The target was a peptidase from Gammaproteobacteria: MIAALAAVAGLSGCVSNDTSGLLGAGMTAFEGVTLSKAELQAEASLSAKQMDTENKLSAPNSRYSKRLARLTEKLTSIDGTPLNFAVYESDEINAFAMPDGTVRVYSGLMDVMDDNELMAVIGHEVGHVKFEHSLNQYKTAYLTEAAKQAAASTGGVLGSLASSQYGDIGAKFLNAQFSQQDELESDSYGVEVLCQLGMDPYGAMRAQEKLMKHAGNGGGLFSSHPATDTRIEKARKAAAESSCGS

The starting binder was this 68-residue miniprotein: GLEEELERELEAIDAMTDEELDEFYREAERRARSPEQRRLIRKLARQPNRREIFKRAVVIAMKMLRSQ

This is the structural model for those sequences.
């Protein structure tokens, strides 16, 4: 998204001694870059809350929620970040993890994955939290929305965003892609989680194969985490080399 | 393009007087959301290279947007 930096540049692009542009646009960039991990996690919690209101959360006693709870009963936190799991009822094949530890799994994904495959996806998402990929992705989405607010000449303050704006940040977070390096790092963690839980580590490879088969559905998990033949082969190799596969 | 816009922003920061930099850092401190952020901003404001720190923050923000 070019708009965030264009907005910053536009506010301060005059030849005059106009310091209001620098205080507004440059201040937004500086404030966002100086936010701590804990502050970004708190902001991500607000985005997660808004996203929950915009989706159909499955009832805690549903078959989806019971399955997810059983699979994740041992995943209570990761590196000091508490994990919170719930199901969104939707035909979309998707899942995500926010940097605050909010993890959401779509029932469309659950419908096409066995427990090993589903757990590989969940472990992959937790890997993004563990390695701070989600934190960096959220920070980028946050800075983008802050810049749009500054460009609208409303003089918005980052800490006073509306609920709909937190939803917009969440949507931008979901639609962005992780780097290939991030995907590979999280893939390896997904295999390790399977091993730690005594599950079949080849579930990671099979999950990737199924995601590739559903590539024609558009959007969702495929848009943010493109499956490739390279990722499938590396997942196979990681499983073969894992502590529980050798 | 985006790189031309970054160059203009960096030039604007280079043109700031020390008094304007003082005012920028005071306002940033005032807006800080937490004691931790405020302490960081206060520390940065006292650095001899505080202009370059501000320029670096803008570059970092731009790089994060380009990775989208």
């Amino acid at each position: 998204m070019i708009a965030a930096l264009a907005a910053v540049a536009g506010l301060s692009g005059c030849v005059s001694n106009d310091t209001s542009g620098l205080l507004g646009a440059g201040m937004t960039a500086f404030e966002g870059v100086t936010l701590s991990k804990a502050e970004l996690q708190a902001e991500a919690s607000l985005s997660a809350k808004q996203m929950d209101t915009e989706n159909k959360l499955s009832a805690p006693n549903s078959r989806y929620s019971k399955r997810l709870a059983r699979l994740t009963e041992k995943l209570t936190s990761i590196d000091g970040t508490p994990l919170n799991f719930a199901v969104y009822e939707s035909d979309e094949i998707n899942a995500f993890a926010m940097p605050d530890g909010t993890v959401r799994v779509y029932s469309g994904l659950m419908d096409v994955m066995d427990d090993n495959e589903l757990m590989a996806v969940i472990g992959h998402e937790v890997g993004h939290v563990k390695f701070e990929h989600s934190l960096n992705q959220y920070k980028t989405a946050y800075l983008t929305e802050a810049a749009k607010q500054a460009a609208a000449s409303t003089g918005g303050v980052l800490g006073s965003l509306a609920s709909s704006q937190y939803g917009d940040i969440g949507a931008k977070f979901l639609n962005a892609q992780f780097s290939q390096q991030d995907e590979l790092e999280s893939d390896s963690y997904g295999v390790e989680v399977l091993c730690q839980l005594g599950m079949d580590p080849y579930g990671a490879m099979r999950a990737q194969e199924k995601l590739m088969k559903h590539a024609g559905n558009g959007g969702g998990l495929f848009s943010s985490h493109p499956a490739t033949d390279t990722r499938i082969e590396k997942a196979r190799k990681a499983a073969a080399e894992s502590s529980c596969g050798s | 393009g985006l790189e031309e816009e970054l160059e203009r922003e960096l030039e604007a920061i280079d043109a700031m007087t020390d008094e304007e930099l003082d005012e920028f850092y005071r306002e940033a401190e005032r807006r800080a959301r937490s004691p931790e952020q405020r302490r960081l901003i206060r520390k940065l404001a006292r650095q001899p290279n505080r202009r370059e720190i501000f320029k670096r923050a803008v570059v970092i923000a731009m790089k994060m947007l380009r990775s989208q």

The site centred on the target's helical stretch from A25 to T34, with the exposed side chains of M27, F30 and V33. Acidic E31 and E39 offered polar partners, and a second helical patch ran from K139 to A147. The binder began with helix 2 over M27 and F30, helix 3 near T34 and E39, and helix 4 reaching across to the second patch. All structures and binding effects here were computed, and none was measured. Each mutant was compared with the template, meaning the best design up to that point. Mutated positions always refer to the binder.

The first mutant was L to R at position 40, and relative to the template it was predicted to bind about the same. The leucine, in helix 3, had rested against the target's T34. Arginine hydrogen-bonded to the T34 backbone and formed a salt bridge with E39. However, the binder moved and its R33 lost a salt bridge to the target's E43, which may have cancelled the gain. The template stayed unchanged.

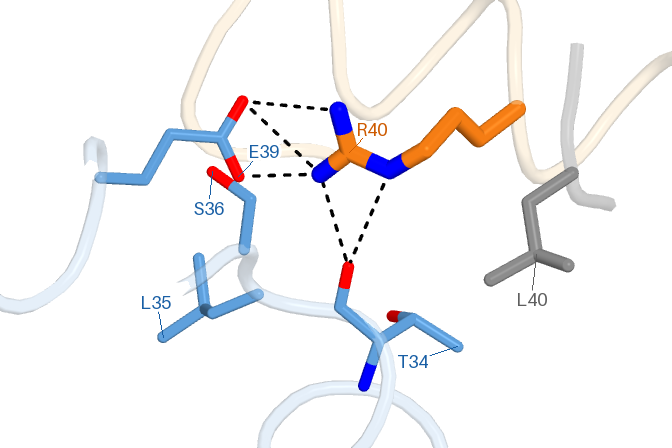
L to R at position 40 near target T34 and E39, with the old side chain in gray, the new one in orange and target residues in blue. Only one of the repeated predictions is pictured each time, with dashes for its possible hydrogen bonds; the text goes by what most predictions agree on, which may be fewer bonds.

With I to N at position 41, predicted binding worsened. This helix 3 isoleucine had touched the target's F30, and the mutant could not be placed reliably. A polar amide was probably a poor neighbour for that aromatic ring, and I41 was kept.

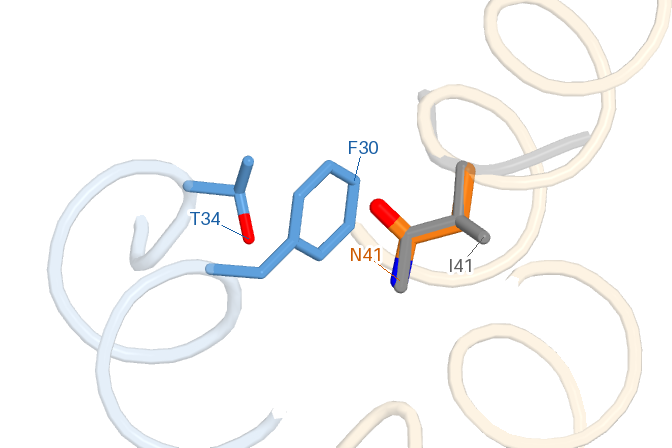
I to N at position 41, with target F30 and T34.

For the mutant combining Q to R at position 37 with L to R at position 40, predicted affinity increased greatly. Q37 had hydrogen-bonded to the target's T34 and the backbone of E31. R37 kept those bonds, added one to the T34 backbone and formed a salt bridge with E39. R40 also traded its nonpolar contact for bonds to E39 and the T34 backbone. Since R40 alone had been neutral, the gain appeared to need R37, perhaps with its neighbour's help. Arginine's long, charged side chain can reach a carboxylate while donating hydrogen bonds to backbone carbonyls. This became the template.

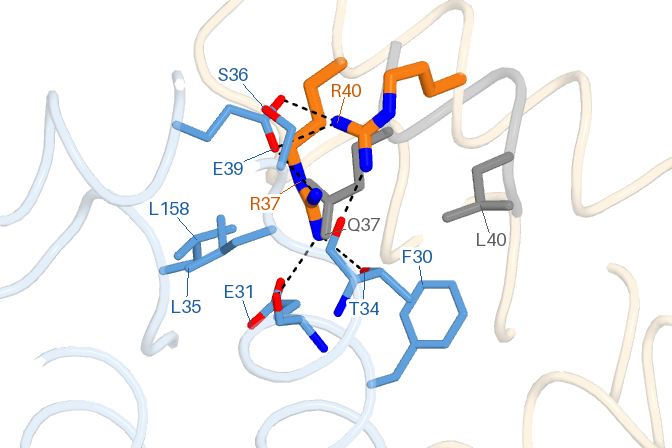
Q to R at position 37 and L to R at position 40, with target E31, T34, S36 and E39.

Next came A to G at position 15, A to Y at position 61 and M to T at position 64. The computed verdict was an improved binder. In helix 4, A61 had reached only the target's A29, whereas tyrosine spanned T28, A29 and A147. T64 kept methionine's contacts with T140 and L143 but gave up K139, and position 15 stayed off the interface. A ring bridging both target patches was a plausible explanation, though no mutation was isolated. All three were carried forward.

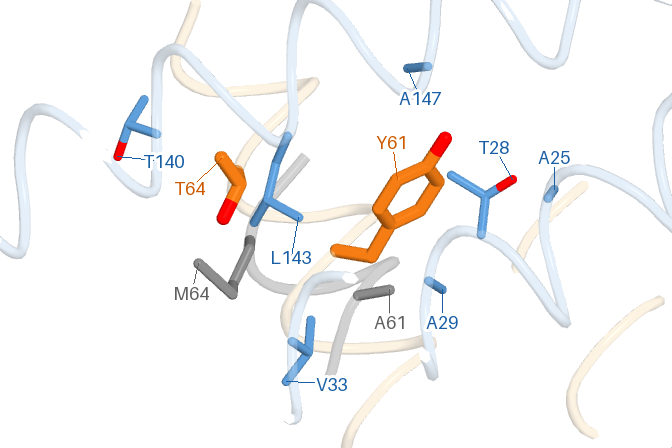
A to Y at position 61 and M to T at position 64, with target T28, A29, T140, L143 and A147.

Another mutant had R to L at position 40, F to L at position 54, Y to A at position 61 and T to M at position 64. It was predicted to bind far worse than the template. L40 lost the bonds to the target's E39 and T34, and A61 retained only A29. L54 touched F30 where phenylalanine had touched G26, while M64 regained K139. The lost salt bridge and tyrosine ring were likely contributors, and the set was dropped.

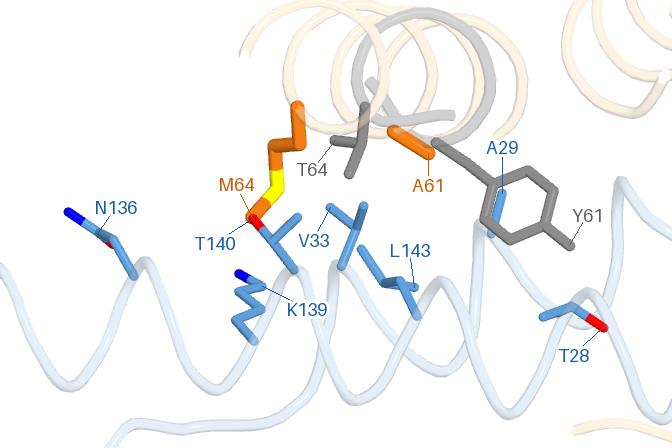
Y to A at position 61 and T to M at position 64, with target T28, A29, K139, T140 and L143.

With A to Y at position 57, modelled binding improved. The helix 4 alanine had touched the target's F30 and V33, and tyrosine extended that coverage to T34. The binder's Y61 also gained contact with L143 and a hydrogen bond to the A147 backbone. Fuller coverage of this largely nonpolar surface probably helped, and Y57 entered the template.

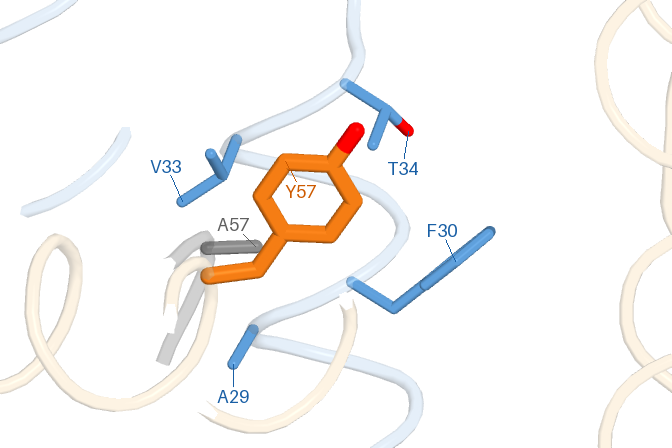
A to Y at position 57, with target F30, V33 and T34.

For F to I at position 24, L to I at position 44 and Y to H at position 61, predicted affinity decreased sharply. F24 had covered the target's L23, G26, M27 and F30, L44 had met F30, and Y61 had bridged the patches. No dependable complex emerged. Isoleucine branches close to the backbone and histidine is smaller and more polar than tyrosine, so any of these could have spoiled the fit. None was kept.

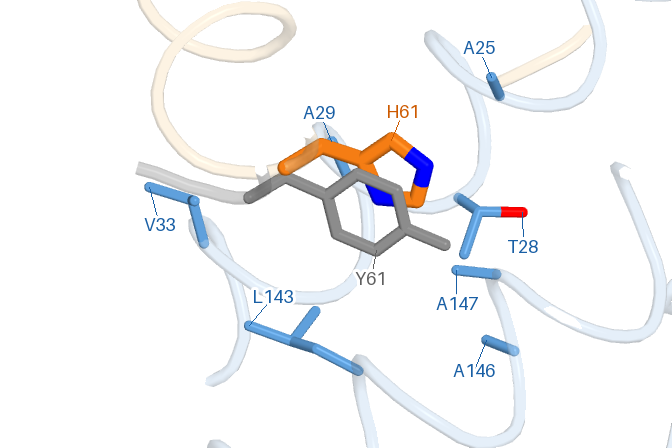
Y to H at position 61, with target T28, A29, L143 and A147.

The following mutant paired E to L at position 9 with R to L at position 66. The computed verdict was a greatly impaired binder. In helix 1, L9 settled against the target's L22, which glutamate had only grazed, and position 66 made no lasting contact either way. The binder shifted, but the contacts did not explain the loss. The template stood.

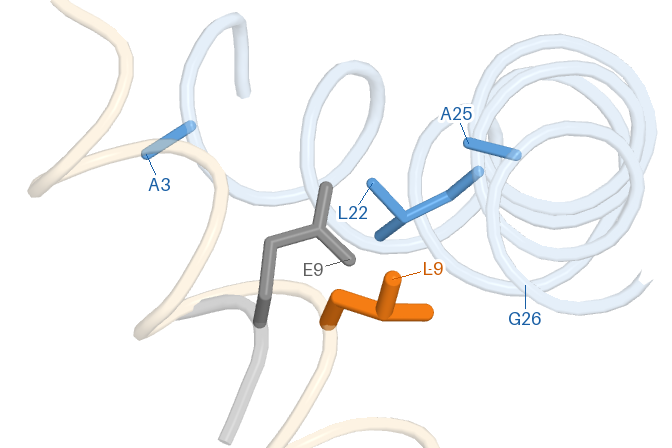
E to L at position 9, with target L22, A25 and G26.

Relative to the template, E to L at position 20 with R to I at position 31 was expected to bind far worse. Both sat in helix 2. E20 had touched the target's V15, while R31 had lain along M27 and G156, paired with E31 and hydrogen-bonded to the G155 backbone. The mutant's placement was uncertain. Isoleucine cannot supply those polar bonds, though position 20 may have shared the blame. Both were discarded.

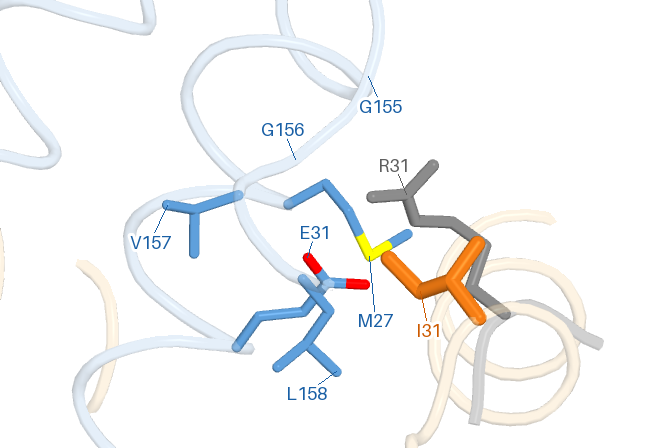
R to I at position 31, laid onto the earlier design's pose, with target M27, E31, G155 and G156.

With I to V at position 13, predicted binding worsened considerably. Neither residue at this helix 1 position made lasting contact with the target, so the interface offered no direct explanation, although the binder did move. The template kept isoleucine.

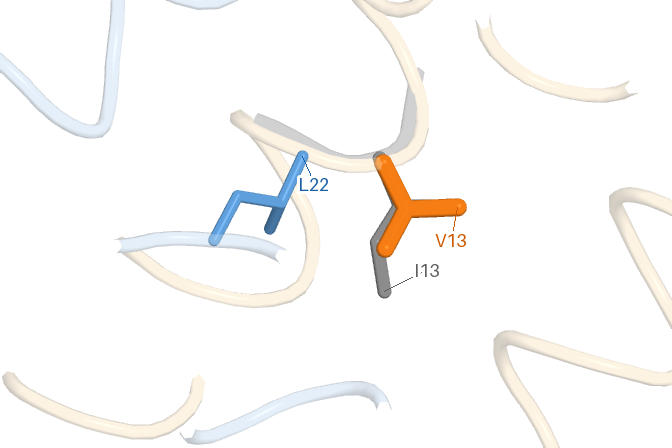
I to V at position 13, with target L22.

For E to F at position 20, L to M at position 44 and F to Y at position 54, computed affinity fell steeply. F20 met the target's L11 in place of V15, M44 added T34 to its F30 contact, and Y54 kept F30 but lost G26. The binder's Y61 also lost its hydrogen bond to A147. The altered side chains may have nudged the binder out of its earlier fit, and they were not retained.

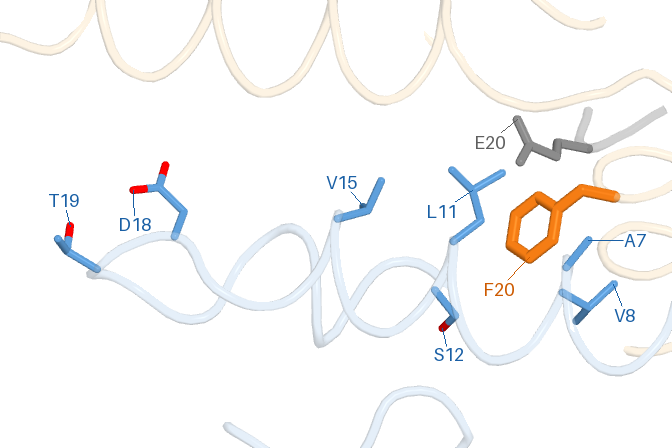
E to F at position 20, with target L11 and V15.

Then came R to M at position 37, and the predicted verdict was a severely impaired binder. R37 had hydrogen-bonded to the target's T34, formed a salt bridge with E39 and touched L158. With methionine, no convincing binding position was found. Methionine is long and flexible too, so the result suggested that arginine's charged, hydrogen-bonding tip was what mattered. R37 stayed.

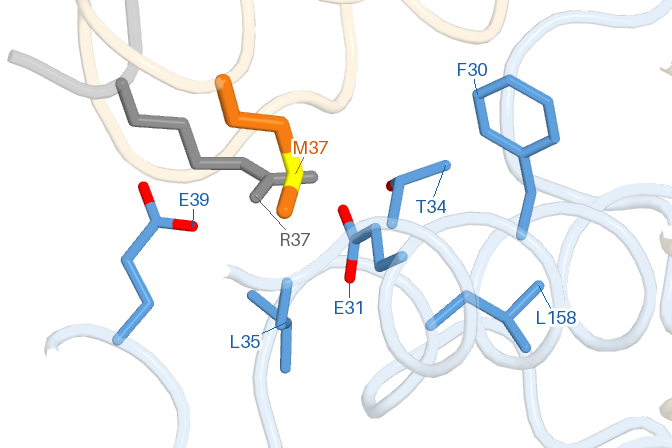
R to M at position 37, with target T34, E39 and L158.

A mutant with E to I at position 20 and Y to W at position 25 was predicted to bind far worse than the template. E20 had touched the target's V15 and Y25 its F30, and the new complex could not be modelled with confidence. Tryptophan may have been too bulky beside F30, but every nonpolar replacement for E20 had also been part of a losing set. Neither mutation was kept.

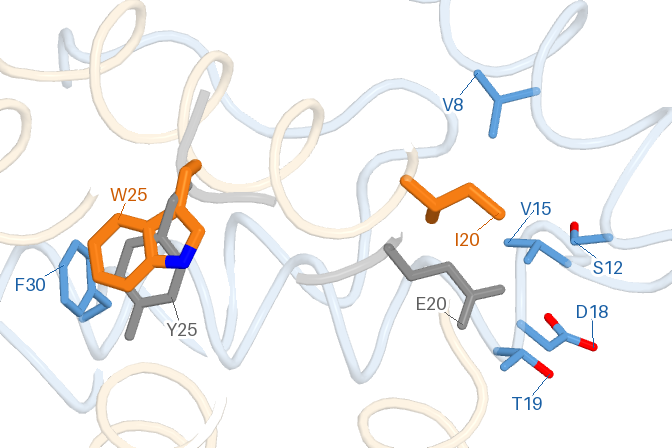
E to I at position 20 and Y to W at position 25, with target V15 and F30.

With E to S at position 5 and Y to S at position 61, modelled binding worsened greatly. S5 picked up the target's A150 and A151, where glutamate had made no lasting contact. S61 kept only L143, losing T28, A29 and A147 along with the backbone hydrogen bond. Serine was probably too short to bridge the patches, and the template was unchanged.

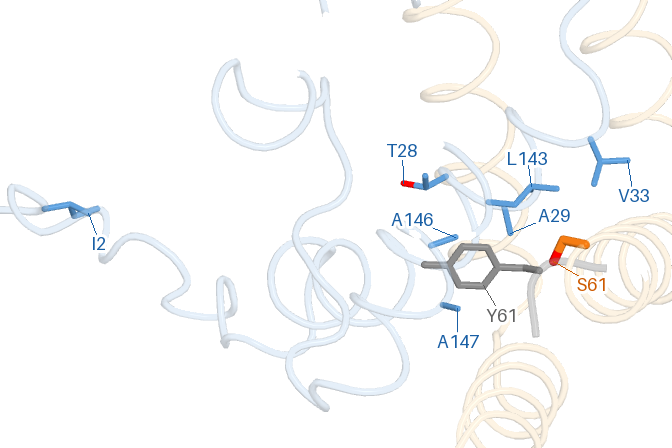
Y to S at position 61, with target T28, A29, L143 and A147.

For I to V at position 13, Y to A at position 57, I to Y at position 60 and M to F at position 62, predicted affinity increased. I60 had touched only the target's V33, while Y60 also reached K139 and L143. A57 retained just V33, F62 newly brushed A25, and V13 remained off the interface. Y60 may have supplied another bridge between the patches, but it was not tested alone. Notably, V13 and A57 had each fared worse than the alternative in single comparisons, so context seemed to matter. All four entered the template.

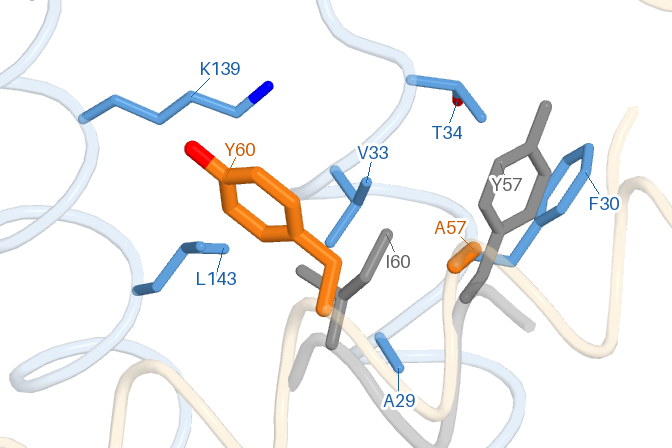
Y to A at position 57 and I to Y at position 60, with target F30, V33, K139 and L143.

The next mutation was R to S at position 31, and the computed verdict was a much impaired binder. Arginine had lain against the target's M27 and formed a salt bridge with E31, whereas serine only skimmed E31. Together with the earlier isoleucine result, this suggested a need for both reach and positive charge. R31 was retained.

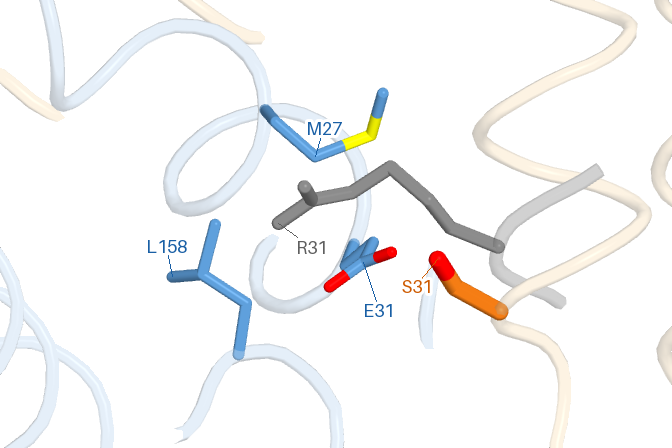
R to S at position 31, with target M27 and E31.

Another set was F to L at position 24, R to Q at position 40, T to H at position 64 and Q to L at position 68. It was expected to bind far worse than the template. L24 kept the target's M27 but lost F30, and Q40 kept the T34 backbone bond but lost S36 and the E39 salt bridge. H64 let go of L143 and only grazed T140 and T144, while L68 moved from T140 to A147 and A151. Several anchors weakened together, so none could be singled out, and the set was dropped.

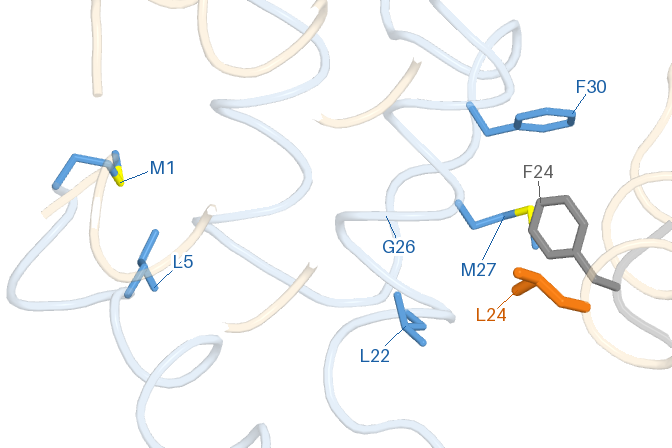
F to L at position 24, with target M27 and F30.

With A to L at position 12, E to F at position 23, Y to W at position 25 and Y to L at position 60, predicted binding worsened sharply. A12 and E23 had been off the interface, Y25 had touched the target's F30, and Y60 had spanned V33, K139 and L143. The mutant had no reliable placement. Leucine's shorter reach or tryptophan's bulk could have been responsible, and the template stood.

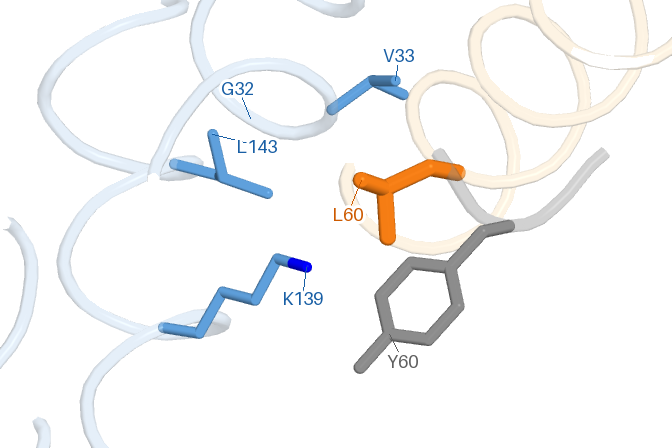
Y to L at position 60, with target V33, K139 and L143.

The best design overall was the template that introduced Y60. It had a confidently modelled interface and was predicted to bind far better than the start, from which it differed by V13, G15, R37, R40, Y60, Y61, F62 and T64. Its sequence was: GLEEELERELEAVDGMTDEELDEFYREAERRARSPERRRRIRKLARQPNRREIFKRAVVYYFKTLRSQ

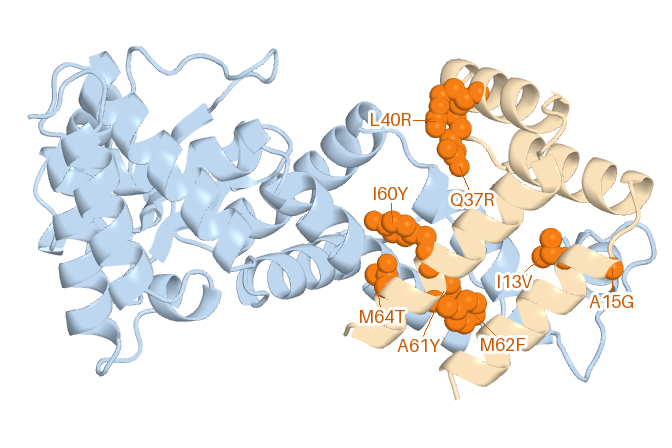
The whole final complex, with the target in pale blue, the binder in pale orange and side chains that differ from the start as orange spheres.

For this target, the predictions favored a nonpolar centre with arginines along its acidic edge. The binder's F24, Y25, A28, L44 and F54 surrounded the target's F30, with F24 and A28 also covering M27. Binder R31 paired with target E31, while R37 and R40 engaged E39 and the T34 backbone. The evidence was clearest for R31 and R37, where single replacements were very costly.

In helix 4, the predictions favored tyrosines at positions 60 and 61, linking the target's T28, A29 and V33 to K139, L143 and A147, with T64 against T140 and L143. That support came from combined mutations, and position 57 accepted tyrosine or alanine depending on context. They argued against neutralising the arginines, shrinking the bridging rings, putting a polar residue at position 41 or reshaping the cluster around F30. Adding hydrophobic residues at the periphery was no dependable route to better predicted binding, and even positions away from the interface could not be assumed safe to change.